# Designing a nanobody against an aldo/keto reductase

The target was an aldo/keto reductase family protein from Actinomycetes.

Target sequence: MERLDAVNLRLPDDNTAPYDFKALLDAMIAIRDEGLIAGIGLSNTTRDRLLEAVHHTEIVCVQNALNLLNRDSLPILRECQELGIAFVPFFPLASAFGGVNHLLTHPTLTATAHRLRALPSQVALAWLLNLAPNVLLIPGTSSLPHLIDNTTTTRIHLDQEAQEALNTLTP

Starting nanobody, numbered sequentially along the chain: DVQLVESGGGVVQPGGSLRLSCVASGYTSDFLTMGWYRQAPGKEREKVAHIFRDGKTYYADSAKGRFTISRDESKNTVYLQMNSLRPEDTAAYYCRALSSSSLIVYWGQGTLVTVSS

Backbone model:
């Protein structure tokens, strides 16, 4: 047990109140340089904050919301590909609202999963892993309790029909 | 122990070419990406290029069209072919790798490239 983990600096959702991003980042840098954490990531980041952070220090990952129904972070995923940074989708299977998970019950997803003889959750996670080589899944998703990349998830093959249906899926 | 060892640096005239090599040893099977960074005297370290394990490549604007990153999986080696070199390419060039399982970044010791008129 000689490894330390990377730790994310979580940014505020609504940047209506001022905060000193550089001061927060400097505190994380000091903690990393003391050897208390292995690396620095960002969560809930904007593109501008990511680009600012990489000018000051090495960033090893970004954790932002991303799933079949919430694709607002796709431009940030592309920036992470450009920067050589891992991307960890937050809420990869969305969440239940009012007792219903609108992603896992979505008719396009369930029809695709039925055709592929897979669970809707398995298809949704496979879609995320196919987006880019730098996508890593967090522990505790479905039956996969550890980080998973596209080299370890080979049991679900999304054919062209599935890719087209999922890529154009709407709420 | 993961180690990254660069070679291939040297002195070259403007317009010339060099090929850098980075050999990785130790546990390397979980590398998400490998790439090249550089640092000129008095400047901050900057990305030059990286390659993901699926072979997709990315370049900084200053490198596009002149530099090519490639990988030899059988030798755990990543290369940077640098063509049409300019004096502003003078820098120490560093190999970088990111582990997907631990999110640890590894750096090489660097190799010096000097482009002199």
């Amino acid at each position: 047990m000689e490894r330390l983990d990377a730790v994310n600096l979580r940014l505020p959702d609504d940047n209506t109140a001022p905060y000193d991003f550089k001061a927060l980042l400097d505190a994380m840098i000091a903690i990393r340089d003391e050897g208390l954490i292995a690396g620095i990531g960002l969560s809930n980041t904007t593109r501008d904050r990511l680009l600012e952070a990489v000018h000051h220090t090495e960033i090893v990952c970004v954790q932002n919301a991303l799933n079949l129904l919430n694709r607002d972070s796709l431009p940030i995923l592309r920036e992470c590909q450009e920067l050589g940074i891992a991307f960890v989708p937050f809420f990869p299977l969305a969440s239940a609202f009012g007792g219903v998970n609108h992603l896992l019950t979505h008719p396009t997803l369930t029809a695709t999963a039925h055709r592929l003889r897979a669970l809707p959750s398995q298809v949704a996670l496979a879609w995320l892993l196919n987006l880019a080589p730098n996508v890593l899944l967090i522990p505790g998703t479905s039956s996969l309790p550890h980080l998973i990349d596209n080299t370890t998830t080979t049991r679900i093959h999304l054919d062209q029909e599935a890719q087209e249906a999922l890529n154009t899926l709407t709420p | 122990d993961v180690q990254l060892v660069e070679s291939g640096g040297g002195v070259v005239q403007p317009g010339g070419s060099l090929r850098l090599s980075c050999v990785a040893s130790g546990y390397t099977s979980d590398f998400l990406t490998m790439g090249w960074y550089r640092q000129a005297p008095g400047k901050e370290r900057e990305k030059v290029a990286h390659i993901f394990r699926d072979g997709k490549t990315y370049y900084a604007d200053s490198a596009k069209g002149r530099f090519t990153i490639s990988r030899d999986e059988s030798k755990n080696t990543v290369y940077l072919q640098m063509n049409s070199l300019r004096p502003e390419d003078t820098a120490a060039y560093y190999c970088r790798a990111l582990s997907s399982s631990s999110l640890i970044v590894y750096w090489g010791q660097g190799t010096l490239v000097t482009v002199s008129s």

All structures and binding effects described here were computed, not measured.

## 1. Asp54 to Asn

Changing the binder's Asp54 to Asn, in CDR2, was predicted to be beneficial. Both residues rested against target Pro133, and binder Leu32 gained contact with target Leu136. A neutral amide may suit the nonpolar proline ring better than a carboxylate. This variant became the parent sequence, the best design so far and the basis for comparison.

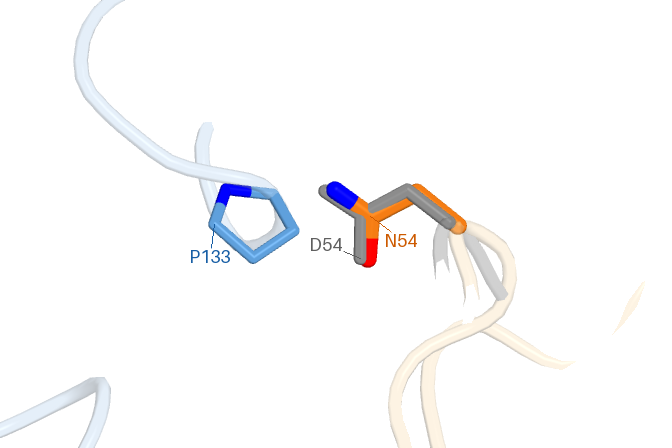
Asp54 to Asn near Pro133, with the old side chain gray, the new one orange and target residues blue. Only one of the repeated predictions is pictured each time, with dashes for its possible hydrogen bonds; a bond that most other predictions lack is treated as absent in the text.

## 2. Tyr58 to Asp

Replacing CDR2 Tyr58 with Asp was computed to be strongly unfavorable. Tyrosine had lain against the target helix at Gln81 and Glu82, hydrogen bonding to Gln81. The variant could not be placed reliably, so the cause was uncertain, though losing that bond may have mattered in this parent sequence.

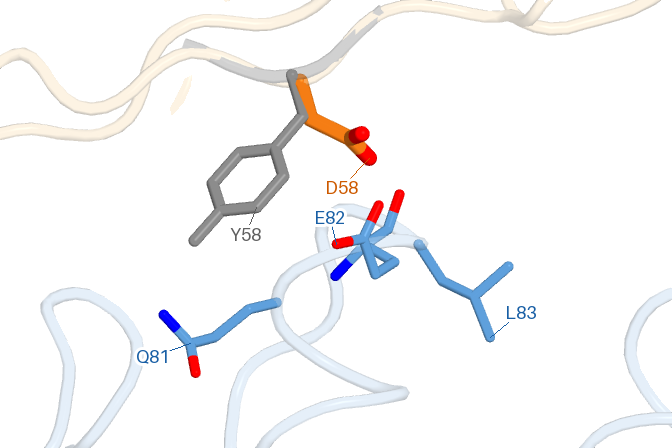
Tyr58 to Asp, overlaid on the earlier pose beside target Gln81, Glu82 and Leu83.

## 3. Val105 to Ala

In CDR3, Val105 to Ala was computed to be favorable and was kept. Valine had pressed against target Glu58, whereas alanine only grazed Glu58 and Val60. Binder Arg96 gained a hydrogen bond to the backbone of target Gly84, suggesting that the smaller side chain let its neighbors settle better.

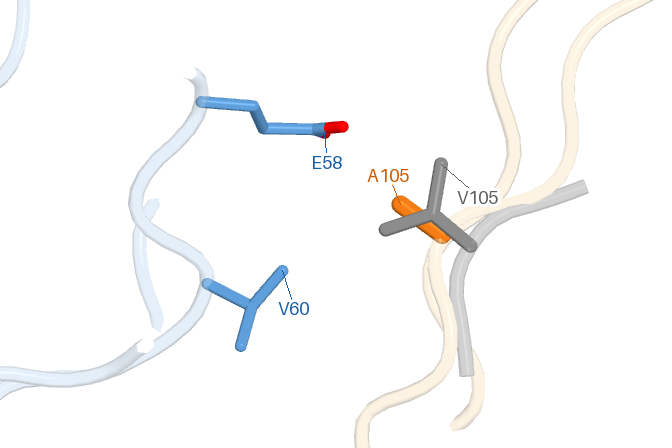
Val105 to Ala beside target Glu58 and Val60.

## 4. Leu98 to Ala

A strongly deleterious effect was predicted for Leu98 to Ala in CDR3. Leucine had covered target Val60, but alanine met Glu58 instead, in a different binding pose. A methyl group was probably too short to preserve the hydrophobic contact.

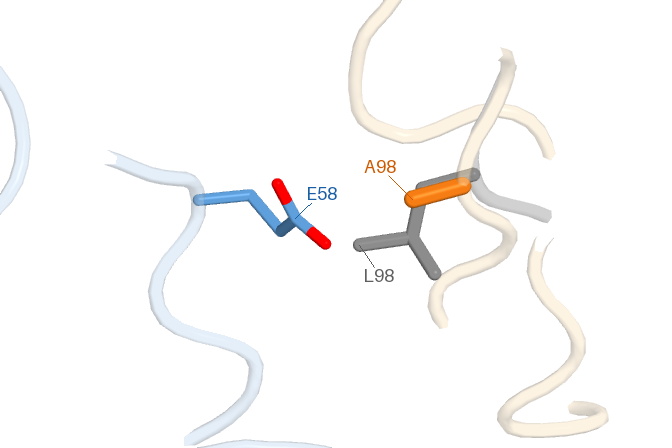
Leu98 to Ala near target Glu58, with the old binder overlaid on the new pose.

## 5. Leu32 to Met

The CDR1 substitution Leu32 to Met was computed to be unfavorable. Leucine had nestled among target Ala86, Asn134 and Leu136. Methionine retained Ala86 and Asn134, leaving Leu136 to binder Ser100. Its flexible, unbranched chain may have fitted this patch less snugly.

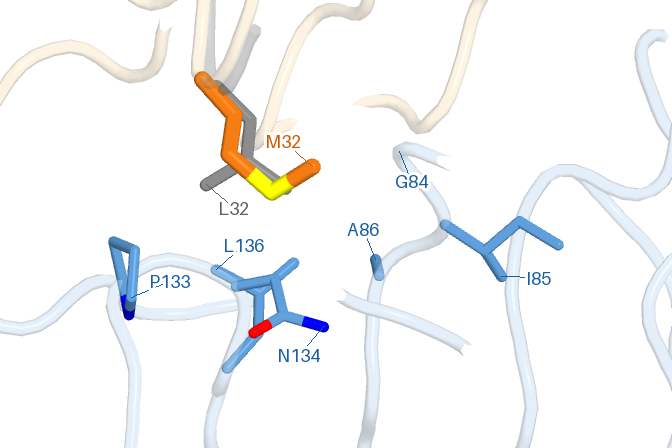
Leu32 to Met among target Ala86, Asn134 and Leu136.

## 6. Phe52 to Asn

Exchanging CDR2 Phe52 for Asn was predicted to be highly deleterious. The phenyl ring had bridged target Gln81 on the helix and Pro133 and Asn134 in a loop. No dependable pose emerged with asparagine, which presumably offered too little nonpolar surface to span them.

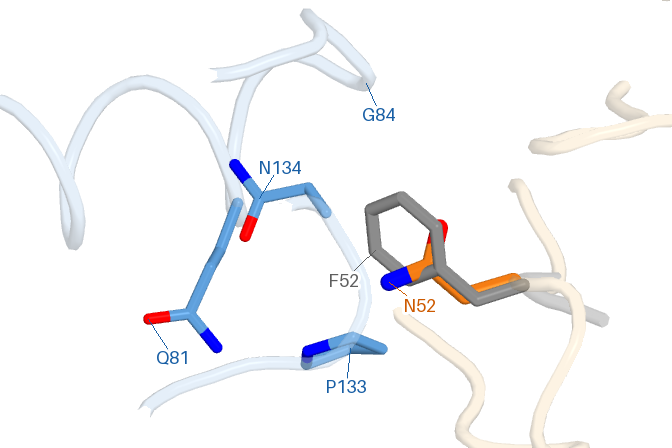
Phe52 to Asn, overlaid on the earlier pose near target Gln81, Pro133 and Asn134.

## 7. His50 to Thr and Leu98 to Val

Together, His50 to Thr in CDR2 and Leu98 to Val in CDR3 were computed to be very unfavorable. His50 had hydrogen bonded to the target's Gln81 backbone and leaned on Glu82, Leu83 and Gly84, while Leu98 had covered Val60. The variant's pose was unresolved. Both replacements shortened the binder's reach, but their effects could not be separated.

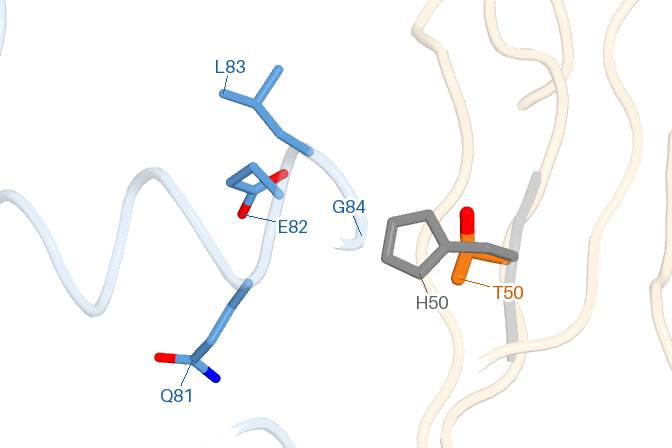
His50 to Thr, overlaid on the earlier pose along target Gln81 through Gly84.

## 8. Leu32 to Phe

Leu32 to Phe was predicted to be deleterious. Like leucine, phenylalanine touched target Ala86, Asn134 and Leu136, and binder Ser100 also reached Leu136. The contacts did not explain the decline, although a bulky, flat ring may have been the wrong shape.

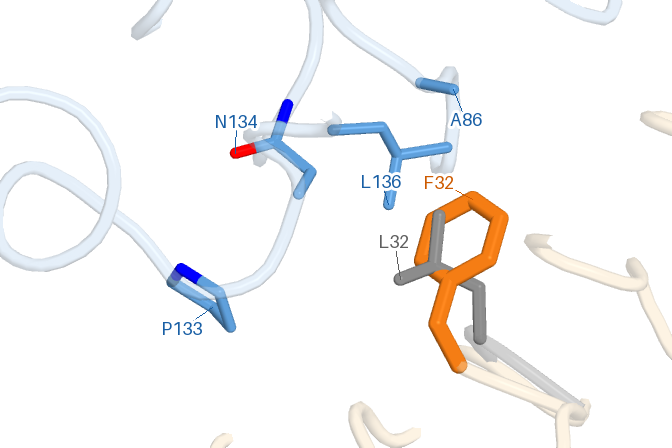
Phe in place of Leu32, near target Ala86, Asn134 and Leu136.

## 9. Phe52 to Pro and Ser102 to Leu

Combining Phe52 to Pro with Ser102 to Leu, in CDR3, was computed to be strongly unfavorable. Proline kept target Pro133 but gave up Gln81 and Asn134, and binder His50 lost its packing against Glu82 and Leu83. Ser102 had lacked a stable partner, and leucine merely brushed target Asp5 and Ala6. The missing ring was a plausible cause, but this trial did not isolate it.

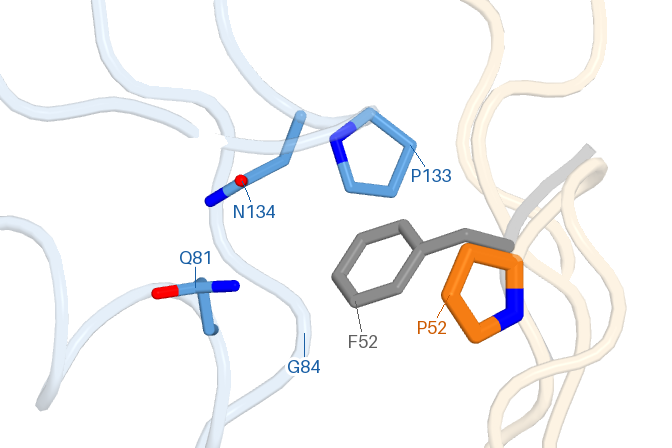
Phe52 to Pro near target Gln81, Pro133 and Asn134.

## 10. Ser100 to Leu and Leu103 to Tyr

The CDR3 pair Ser100 to Leu and Leu103 to Tyr was predicted to be highly deleterious. Ser100 had only skimmed target Leu136, while Leu103 had rested on Cys61 in a target strand. The variant had no trustworthy pose. Either larger side chain might have crowded the interface.

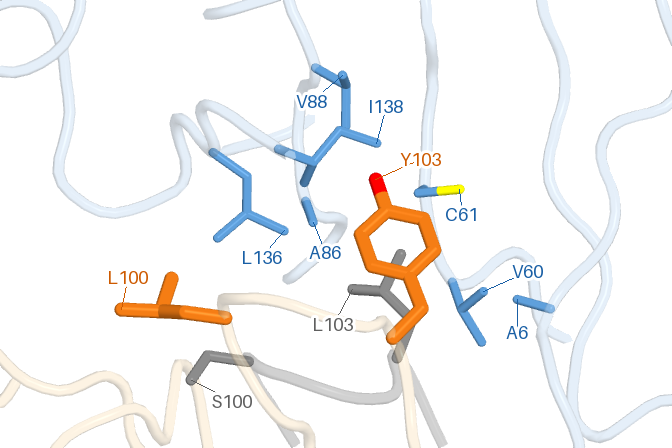
Ser100 to Leu and Leu103 to Tyr near target Val60, Cys61 and Leu136.

## 11. Phe52 to Lys

A large unfavorable effect was computed for Phe52 to Lys. The ring's packing against target Gln81, Pro133 and Asn134 gave way to an uncertain pose. Lysine is long but narrow and charged, so this result and the asparagine trial together suggested a need for a broad nonpolar face.

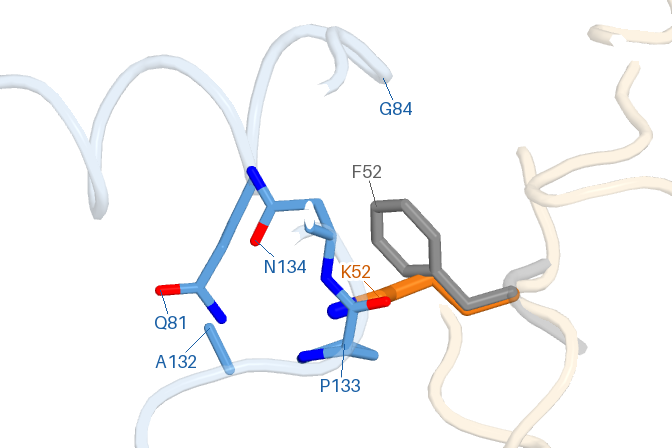
Phe52 to Lys, overlaid on the earlier pose near target Gln81, Pro133 and Asn134.

## 12. Thr33 to Val and Lys56 to Thr

Thr33 to Val in CDR1, with Lys56 to Thr in CDR2, was predicted to be beneficial, and both entered the parent sequence. Position 33 stayed at the margin of target Gly84. Lys56 had hardly reached target Gln81, whereas threonine settled against Pro133.

The binder's framework Lys47 gained a hydrogen bond to the target's Leu83 backbone. Meanwhile, binder His50 lost its packing on Leu83 and Gly84, and Tyr58 lost its hydrogen bond to Gln81. The new contacts may have outweighed these losses, but neither substitution could be credited alone.

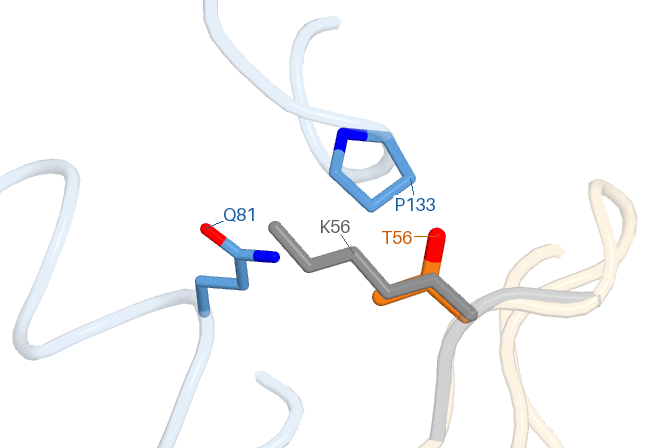
Lys56 to Thr near target Gln81 and Pro133.

## 13. Phe52 to Pro and Leu103 to Tyr

Pairing Phe52 to Pro with Leu103 to Tyr was computed to be very unfavorable. The original residues had engaged separate target patches, Phe52 at Gln81, Pro133 and Asn134, and Leu103 at Cys61. With both altered, the complex could not be modelled with confidence, and each substitution's share remained unknown.

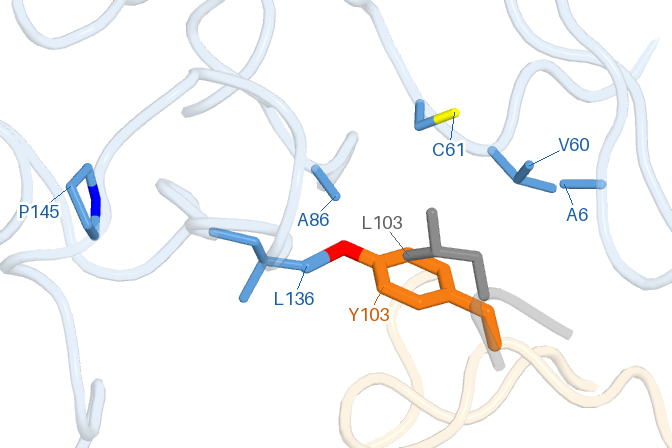
Leu103 to Tyr near target Ala6, Val60 and Cys61.

## 14. Leu32 to Pro

Placing Pro at Leu32 was predicted to be strongly deleterious. Proline held target Leu136 but lost Ala86 and Asn134. Binder Thr56 also left Pro133, and framework Trp107 lost a hydrogen bond to target Glu58, although His50 regained contact with Leu83 and Gly84. Proline's constrained backbone may have reshaped CDR1 and shifted the wider interface.

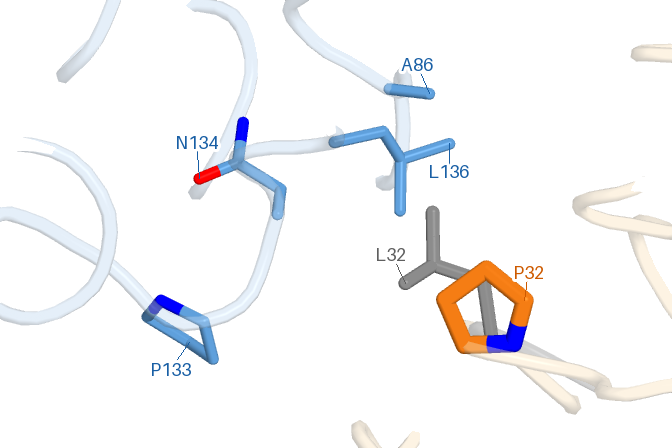
Leu32 to Pro near target Ala86, Asn134 and Leu136.

## 15. Tyr58 to Trp and Leu98 to Met

Tyr58 to Trp, made with Leu98 to Met, was computed to be unfavorable. Tryptophan scarcely met target Glu82, against which tyrosine had packed. Methionine preserved the contact with target Val60, but binder Arg96 lost its hydrogen bond to the Gly84 backbone. Either substitution could have disturbed the fit.

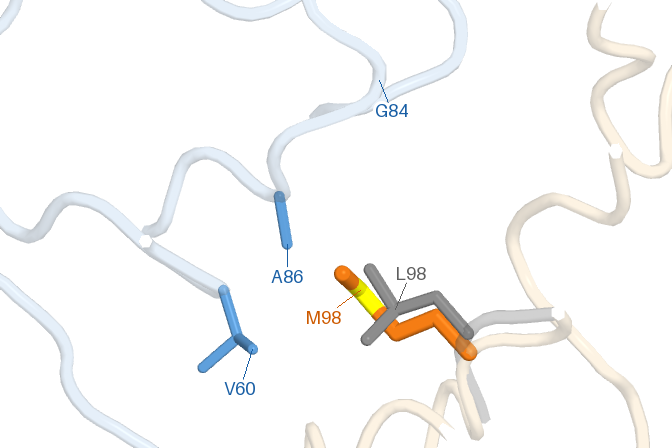
Leu98 to Met near target Val60, Gly84 and Ala86.

## 16. Tyr58 to Asp

On the updated parent sequence, Tyr58 to Asp was predicted to be neutral and was not adopted. Packing against target Glu82 gave way to a close approach of like charges, perhaps offset by a new salt bridge from binder Lys47 to Glu82. Lys47 and His50 lost their backbone hydrogen bonds to Leu83 and Gln81, respectively, and His50 moved from Glu82 to Leu83.

The same substitution had been strongly unfavorable in trial 2. By now Tyr58 no longer hydrogen bonded to target Gln81, so there may have been less to lose.

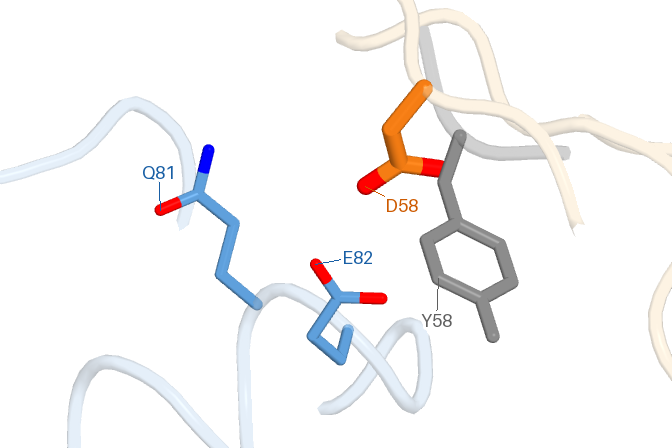
Tyr58 to Asp beside target Gln81 and Glu82.

## 17. Leu32 to Ile

Leu32 to Ile was also predicted to be neutral, leaving the parent sequence unchanged. Isoleucine kept target Asn134 and Leu136 while losing Ala86. Since phenylalanine had kept Ala86 yet fared worse, a compact, branched shape seemed more important than that contact.

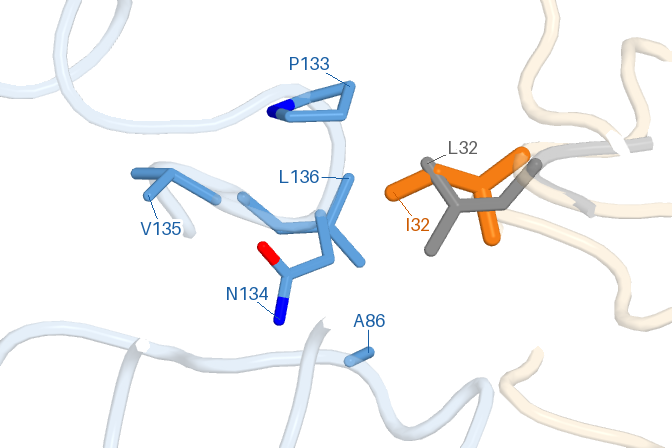
Leu32 to Ile near target Ala86, Asn134 and Leu136.

## 18. Arg96 to Glu

Reversing the charge in CDR3 with Arg96 to Glu was computed to be strongly unfavorable. Arginine had formed a salt bridge with target Glu58 and a hydrogen bond to the Gly84 backbone. No reliable pose was found for glutamate, which would be expected to repel Glu58 and cannot donate that hydrogen bond when charged.

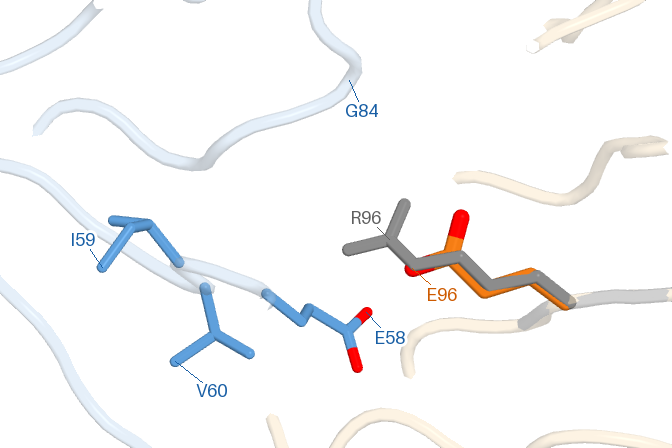
Arg96 to Glu, overlaid on the earlier pose near target Glu58 and Gly84.

## The resulting design

The best design came from trial 12 and carried Thr33 to Val, Asp54 to Asn, Lys56 to Thr and Val105 to Ala. Its interface was modelled with confidence, and its predicted binding was far more favorable than that of the starting nanobody.

Final sequence: DVQLVESGGGVVQPGGSLRLSCVASGYTSDFLVMGWYRQAPGKEREKVAHIFRNGTTYYADSAKGRFTISRDESKNTVYLQMNSLRPEDTAAYYCRALSSSSLIAYWGQGTLVTVSS

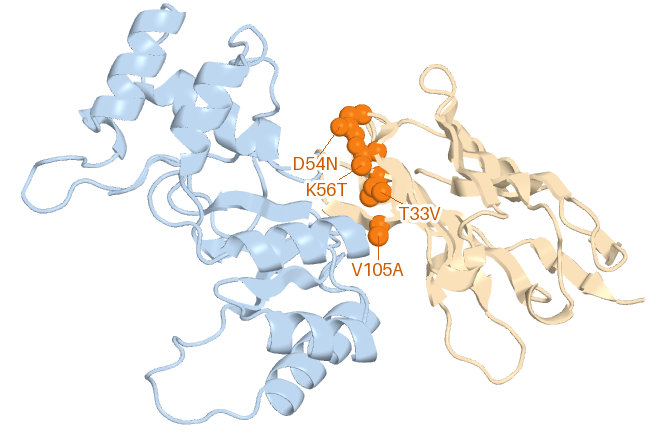
The final complex, with the target pale blue, the binder pale orange and side chains that differ from the start as orange spheres.

## What the target wanted from a binder

The predictions favored an aromatic ring at binder position 52, spanning target Gln81, Pro133 and Asn134, and a positive side chain at 96, facing Glu58 and the Gly84 backbone. They also favored leucine at 98 over target Val60, and leucine or isoleucine at 32 against Asn134 and Leu136.

Around this core, neutral Asn54 near target Pro133 and small Ala105 near Glu58 were preferred, while Val33 and Thr56 helped as a pair. Binder Lys47 and His50 bonded to the target helix backbone, Leu103 rested on Cys61 and Trp107 bonded to Glu58, though none was tested alone. The value of Tyr58 depended on the surrounding sequence.

The predictions argued against Asn or Lys at binder position 52, a negative charge at 96, trimming 98 to Ala, and Met, Phe or especially Pro at 32.